Interviewer: How does a binder grip a surface that mixes acidic side chains, greasy patches and exposed backbone? That is the problem posed by this site on a bacterial acyl-CoA thioesterase.

The target sequence is MTQQQWETLTPLRFRDFDYLGHMTATSYLALLEEARVDWLGQATGGELPEYVVATQQLEFHREILPADGPIRITIAARLLSPRRVCVSERIFGSRGHLHATSRAELVAWDRARRRARAFTEAEQLLFEVSDAAEAASEGQATTHGTAGGS

The 93-residue starting minibinder is SEELKELYEKFAKKVKKYLEERFSDFIKEPGRRLTFKSKFRKTGKGKGLAGLKFALEDLKTGTARSYQFVIPFDENDTEDELLERFVEQFEKA

The predicted pose of the binder on its target:
């Protein structure tokens, strides 16, 4: 156990597959977007997040079949600038195999003005607690947080 | 400012204690543990954010269930009110 990332279990649905039983690229993207929305909602108390995807690179390592559900999606994040975050996503099957990876750059979005905005303090803190590099650098899990307390 | 940080610290301690009790059956099994970390960020006069990260780990299988939350608060909140706010968000997840 060397890294702790946000994760969720996602059931696979009949519509995620084409008639040949293959998961389509659009299904991968949709499942990843659903996970991002859930993850980002933790910074807003469950309200819908406002962002756009500027870039996304998806790598397919192993075919996903219906029997591989529920899948496990993990998310790690690193803030790139006040308005841009890099998210690293992985999809694992129910047997623990890595099926797909994704790297996306998200831009905070002002829906009313239809332009980029800075991420809020709450969003930035979510990225900090979701940073894979910070989790990896701390390496060792403890039962006590960094708050210290006295 | 020091009062706000003290409130955060009391809140973080209460969350850790809640999680240890809530997951006591899991933690008592050999090779299973709870990890907890938190961060504080001041966002204005008398206002702050608590970033919480915890995981339930099974060291035999090398698996973990990990959670991250951001809880806003201000100097007028109590640590018990903040705990209730965290519990509501966690139980929804």
């Amino acid at each position: 156990m060397t890294q702790q990332q946000w994760e969720t279990l996602t059931p696979l649905r009949f519509r995620d597959f084409d008639y040949l039983g293959h998961m389509t690229a659009t299904s991968y993207l949709a499942l990843l977007e659903e996970a991002r929305v859930d993850w980002l909602g933790q910074a807003t108390g469950g309200e819908l997040p406002e962002y756009v995807v500027a870039t996304q690179q998806l790598e397919f390592h192993r075919e996903i079949l219906p029997a591989d559900g529920p899948i496990r999606i993990t998310i790690a994040a690193r803030l790139l600038s006040p308005r841009r975050v890099c998210v690293s996503e992985r999809i694992f099957g129910s047997r623990g195999h890595l099926h797909a990876t994704s790297r996306a750059e998200l831009v905070a979005w002002d829906r009313a003005r239809r332009r980029a905005r800075a991420f809020t303090e709450a969003e930035q803190l979510l990225f900090e607690v979701s940073d894979a590099a910070e989790a990896a650098s701390e390496g060792q899990a403890t039962t006590h947080g960094t708050a210290g307390g006295s | 400012s020091e009062e706000l940080k003290e409130l955060y610290e009391k809140f973080a301690k209460k969350v850790k204690k809640y999680l240890e009790e809530r997951f006591s059956d899991f933690i008592k099994e050999p090779g299973r543990r709870l990890t907890f970390k938190s961060k504080f960020r001041k966002t204005g006069k008398g206002k702050g954010l608590a970033g919480l990260k915890f995981a339930l780990e099974d060291l035999k299988t090398g698996t973990a269930r990990s959670y991250q939350f951001v809880i806003p608060f201000d100097e007028n909140d109590t640590e018990d009110e903040l705990l209730e706010r965290f519990v509501e968000q966690f139980e929804k997840a």

Designer: Every structure and every shift in binding here is computed, with no measurement to confirm it. Each trial makes swaps in the binder and is compared with the parent sequence, the best design so far.

Interviewer: If the parent sequence acquires L34F, which way does binding move?

Designer: Probably nowhere. Leu34, on the binder's first strand, grazes target Thr142 and Thr143, and the larger ring only grazes Thr142. The parent sequence stays.

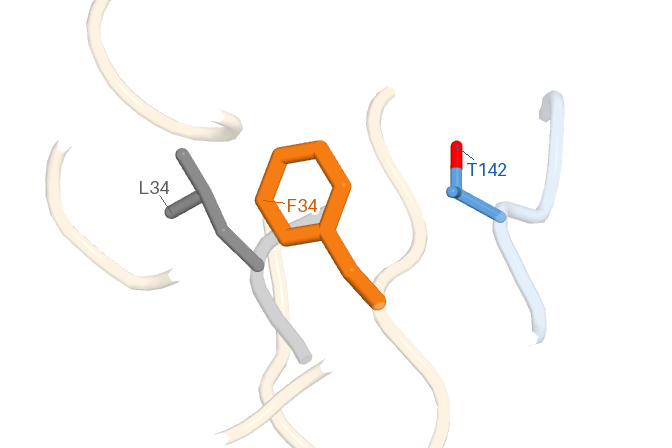
L34F near target Thr142, with the old side chain gray, the new one orange and target residues blue. Dashes in these pictures mark polar contacts in a single prediction; the discussion ignores those that don't recur across predictions.

Interviewer: Is K37R/V70T bad news for binding?

Designer: Yes, it is predicted to be, and no reliable bound arrangement emerges. Lys37 lay against target Glu138, while Val70, on the third strand, met target Ala122, Leu125 and Leu126. A hydroxyl may suit that greasy patch poorly, but either swap could be responsible. Both are dropped.

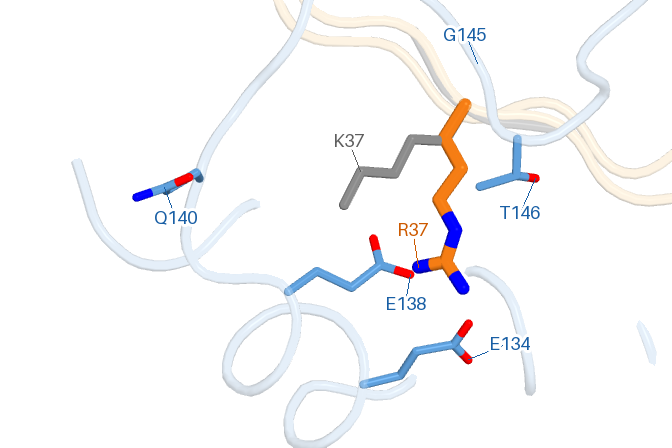
K37R laid onto the earlier design's pose, near target Glu134 and Glu138.

Interviewer: How does F36N/L49Y alter the interaction?

Designer: The predicted interaction is diminished, with no trustworthy placement of the binder. Second-strand Leu49 rested on target Glu121 and Ala122, where tyrosine may be too bulky. Phe36 had no stable target contact, but losing its ring could disturb the fold. Neither is kept.

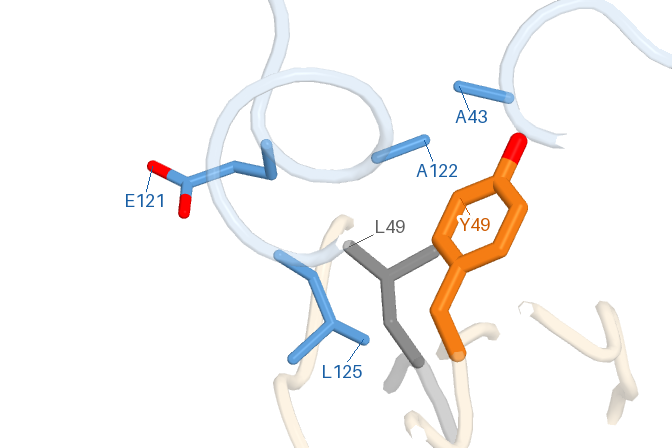
L49Y near target Ala43, Glu121, Ala122 and Leu125.

Interviewer: Would you expect E9N/S38Y to help engage the target?

Designer: No, modelled engagement seems unaffected. Neither position, in the first helix and first strand respectively, holds the target before or after. Contacts appear elsewhere, including binder Arg41 with target Leu125, but the parent sequence stands.

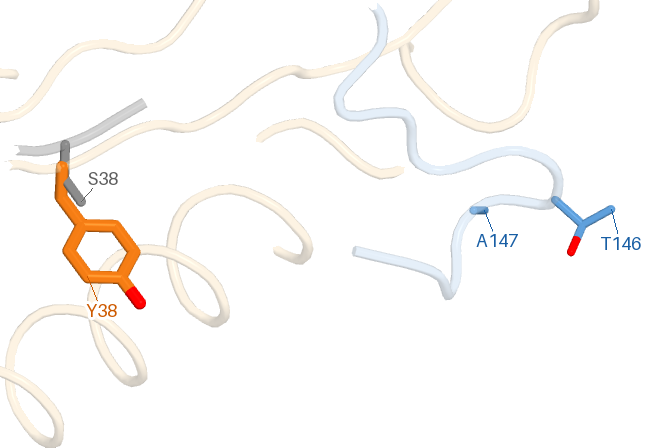
S38Y near target Thr146 and Ala147.

Interviewer: Can R33S/R65Y be regarded as beneficial?

Designer: No, it is predicted to be inconsequential. Ser33 brushes target Thr142 through His144, where arginine had no lasting contact. Tyr65 forms a backbone hydrogen bond to target Glu7, which Arg65 only skimmed, but such a bond needs no particular side chain. The pair is left behind.

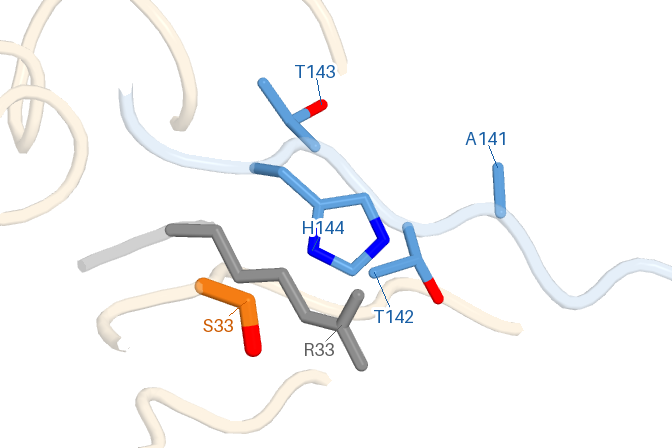
R33S beside target Ala141 through His144.

Interviewer: Would E57V help or hurt?

Designer: Help, by prediction, and it joins the parent sequence. Second-strand Glu57 touched target Met1 and hydrogen-bonded to target Gln4, whereas valine has no persistent contact in this model. The binder shifts, bringing its Arg41 against target Leu125 and the Glu121 backbone, and its Gln89 against target Gly45. Valine favors strands and removes a negative charge near an acidic target, and either might explain the gain.

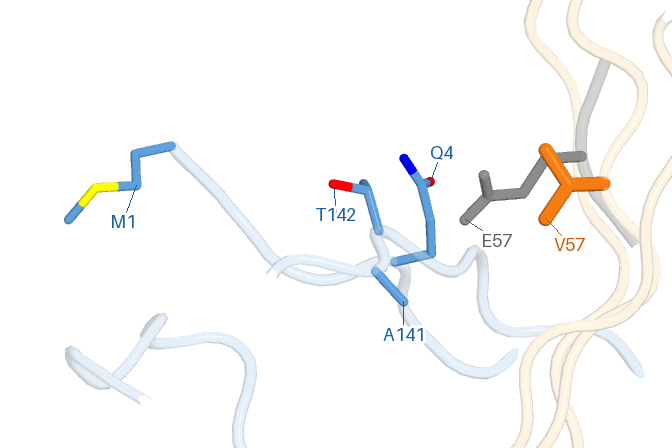
E57V with target Met1, Gln4, Ala141 and Thr142.

Interviewer: With A50Y, where does binding go?

Designer: It most likely stays flat. Both residues scarcely reach target Leu125 from the second strand, so the ring apparently adds little. The binder moves and its Leu49 meets that leucine, but the swap is not retained.

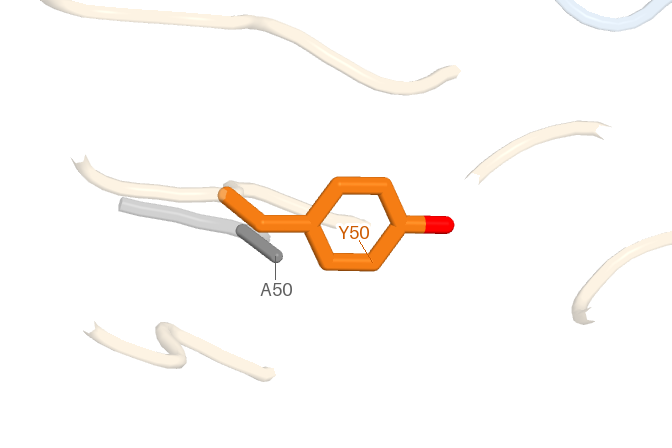
A50Y, with no target residue close enough to draw.

Interviewer: Is T35Y/R65H bad news?

Designer: Yes, very bad news in the prediction, which yields no dependable complex. Neither Thr35 nor Arg65 holds the target steadily in this parent sequence, so lost contacts don't explain it. Position 65 accepted tyrosine earlier, which casts some suspicion on bulk at 35. Both swaps are discarded.

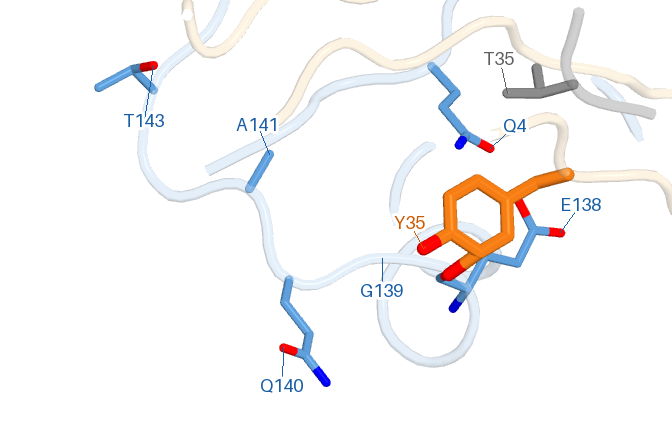
T35Y near target Gln4 and Glu138 through Ala141.

Interviewer: What does K53R/F69L do to the interaction?

Designer: The computed interaction is greatly enhanced, and both swaps carry forward. Second-strand Lys53 hardly reached the target. Arg53 hydrogen-bonds to the backbone of target Gln4, Val129 and Asp131, and lies against Val129 and Glu134. Position 69 only skims target Gln42 and Ala43 either way, while the binder resettles with its Leu49 on target Leu125. Arginine's branched tip can bridge several carbonyls, a plausible explanation, though neither swap is tested alone.

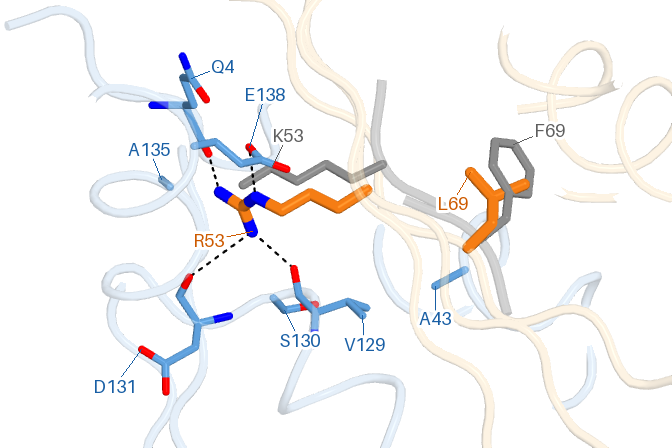
K53R/F69L with target residues including Gln4, Ala43, Val129 and Asp131.

Interviewer: Should Q89L help the binder engage?

Designer: No, it is expected to hinder engagement. Gln89, in the second helix, hydrogen-bonds to the backbone of target Gln42 and Ala43 and rests on Gly45. Leucine cannot make those bonds and merely brushes Gly45, which probably accounts for the loss. Glutamine stays.

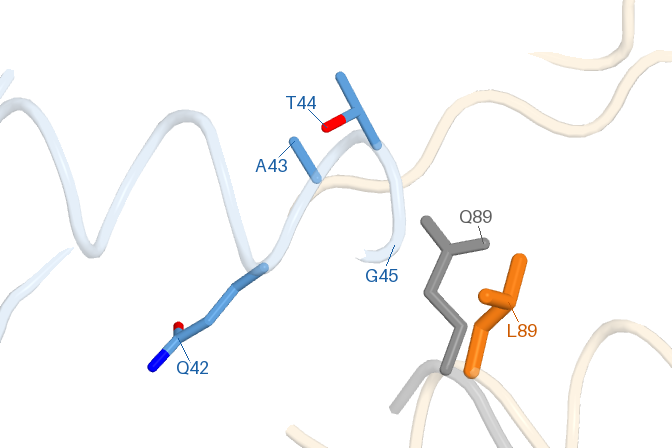
Q89L beside target Gln42 through Gly45.

Interviewer: Is V57T/S66Y beneficial?

Designer: No, it is predicted to be severely detrimental, leaving no credible docking. In this parent sequence, Val57 sits against target Thr2 and Gln4, and third-strand Ser66 nestles against target Gln4 and Gln5, bonding to the Gln4 backbone. Tyrosine could crowd that close approach, though threonine's polarity may also matter. Neither survives.

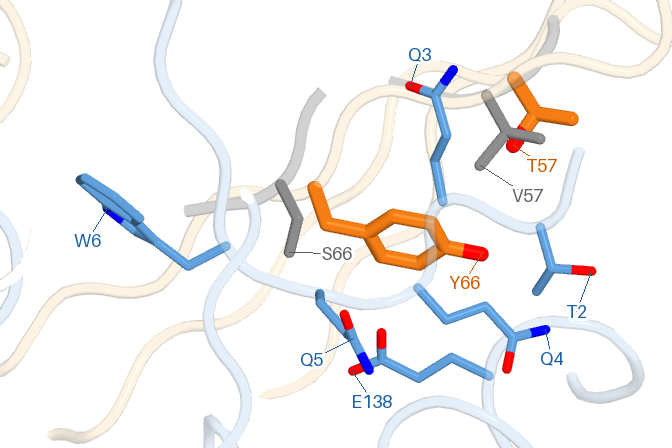
V57T/S66Y near target Thr2 through Trp6 and Glu138.

Interviewer: Would K16H/S38A help or hurt?

Designer: Help, according to the model, and the pair enters the parent sequence. Position 16, in the first helix, has no lasting target contact either way, and Ala38 loses serine's faint touch on target Gly145. Binder Ser66 gains a backbone-to-backbone hydrogen bond with target Gln5. Any effect seems indirect, and the local contacts don't explain it.

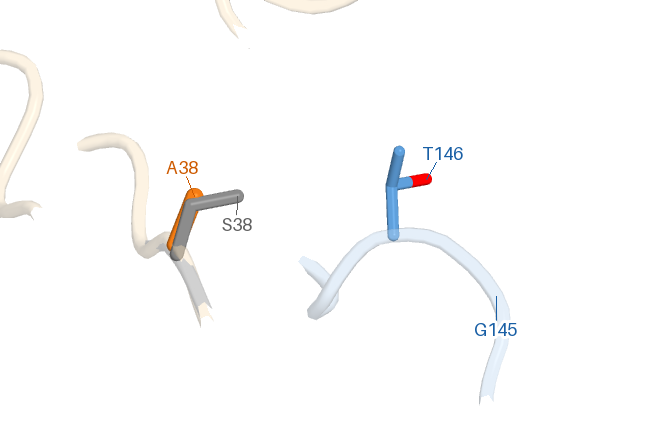
S38A near target Gly145 and Thr146.

Interviewer: Suppose the parent sequence acquires H16K/A50S. Which way does binding move?

Designer: Sharply downward, most likely, so both are rejected. Position 16 still makes no steady contact, and Ser50, like alanine, just grazes target Leu125. Yet the binder shifts. Its Leu49 leaves target Leu125, its Ser66 loses the backbone pairing with target Gln5, and its Gln68 trades a hydrogen bond to target Trp39 for contact with Trp6.

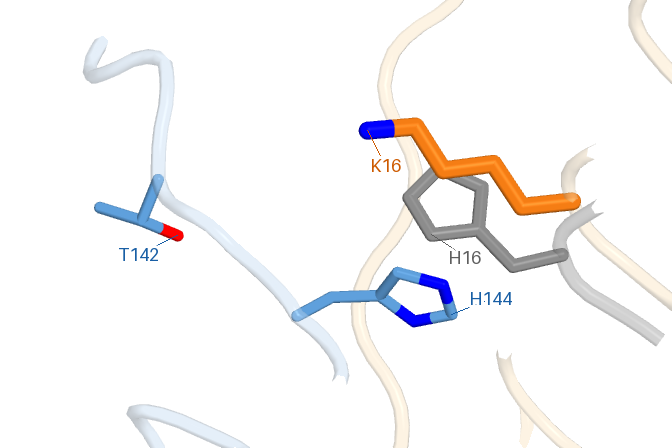
H16K with target Thr142 and His144.

Interviewer: Is H16K/G62N bad news?

Designer: No, it is predicted to be neither good nor bad, and the parent sequence is unchanged. Lys16 again holds nothing. Third-strand Asn62 hydrogen-bonds to target Thr2, which glycine hardly touched, while the bonds to target Gln5 and Trp39 disappear. Lys16 is tolerated here, which points to Ser50 in the previous trial, unless Asn62 is masking a cost.

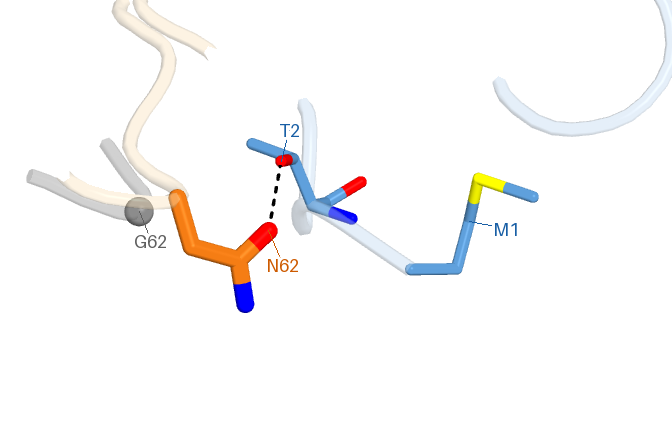
G62N beside target Met1 and Thr2.

Interviewer: How does K42E/Q68H change the interaction?

Designer: It is diminished in the model, and neither swap is adopted. First-strand position 42 has no stable contact with either charge. Third-strand His68 keeps glutamine's contacts with target Val129 and Ser130, adds Gln5 and Trp6, and bonds to Ser130 and the Gln4 backbone. However, the Trp39 bond goes, as does binder Ser66's backbone pairing with target Gln5.

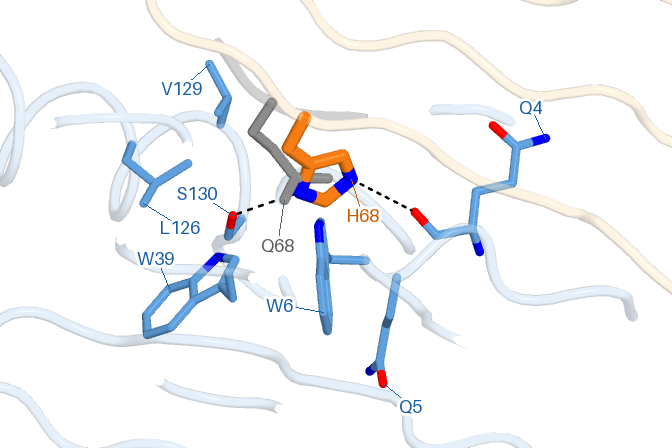
Q68H among target residues including Gln4, Trp6, Trp39 and Ser130.

Interviewer: Would you expect Q68H alone to help?

Designer: No, it should hinder predicted engagement, so it does harm without Glu42. Histidine again reaches target Trp6 and bonds to Ser130, while the Trp39 bond and Gln5 backbone pairing are lost. A rigid ring may fit here less well than glutamine's flexible amide. Those bonds are unlikely to be the whole story, since H16K/G62N also lost them. Gln68 stays.

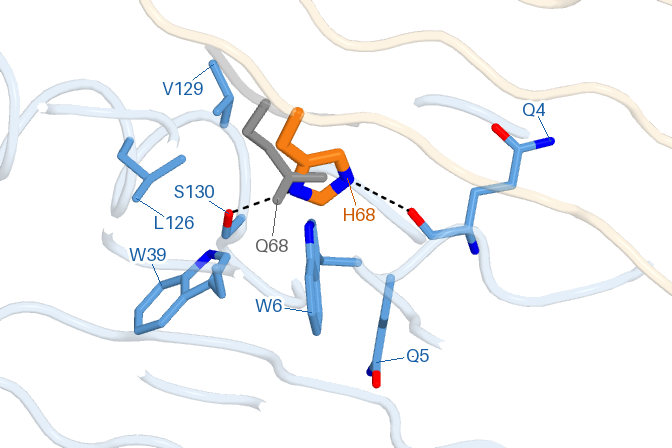
Q68H alone, near target Trp6, Trp39, Val129 and Ser130.

Interviewer: Which design comes out best overall?

Designer: The one carrying K16H/S38A/K53R/E57V/F69L. It is predicted to bind far better than the start, with a confidently modelled interface.

Its sequence is SEELKELYEKFAKKVHKYLEERFSDFIKEPGRRLTFKAKFRKTGKGKGLAGLRFALVDLKTGTARSYQLVIPFDENDTEDELLERFVEQFEKA

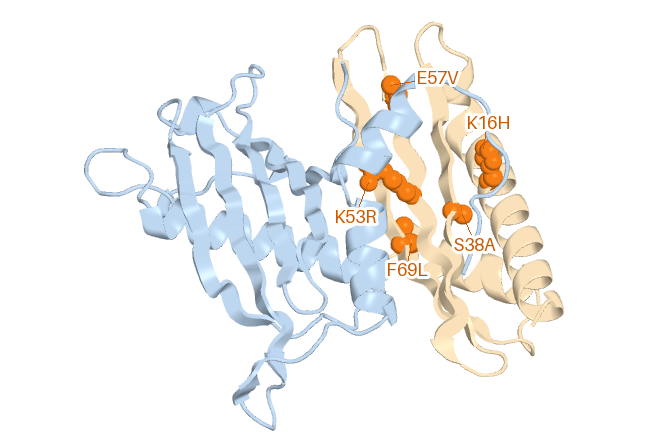
The final complex, with the target pale blue, the binder pale orange and side chains differing from the start as orange spheres.

Interviewer: So what does this target want from a binder?

Designer: The predictions favor a sheet that matches each patch. Nonpolar Leu49 and Val70 cover the target's helical surface around Ala122 and Leu125. Positive Lys37, Lys39 and Arg41 form salt bridges with target Glu121, Glu128 and Glu134, though none is tested singly. Compact Thr35, Ala55, Val57, Ala64 and Ser66 fit along the target's N-terminal stretch around Gln4.

They also favor well-placed hydrogen bonding: Arg53 to the backbone of target Gln4 and Val129, Gln68 to target Trp39, and Gln89 to the backbone of target Gln42 and Ala43.

The clearest things to avoid are glutamate at 57, histidine at 68 and leucine at 89. Tyrosine at 35, 49 or 66, serine at 50 and threonine at 70 are suspect, but only from paired swaps. Enlarging residues that scarcely reach the target, as at 34 and 50, brings no predicted gain.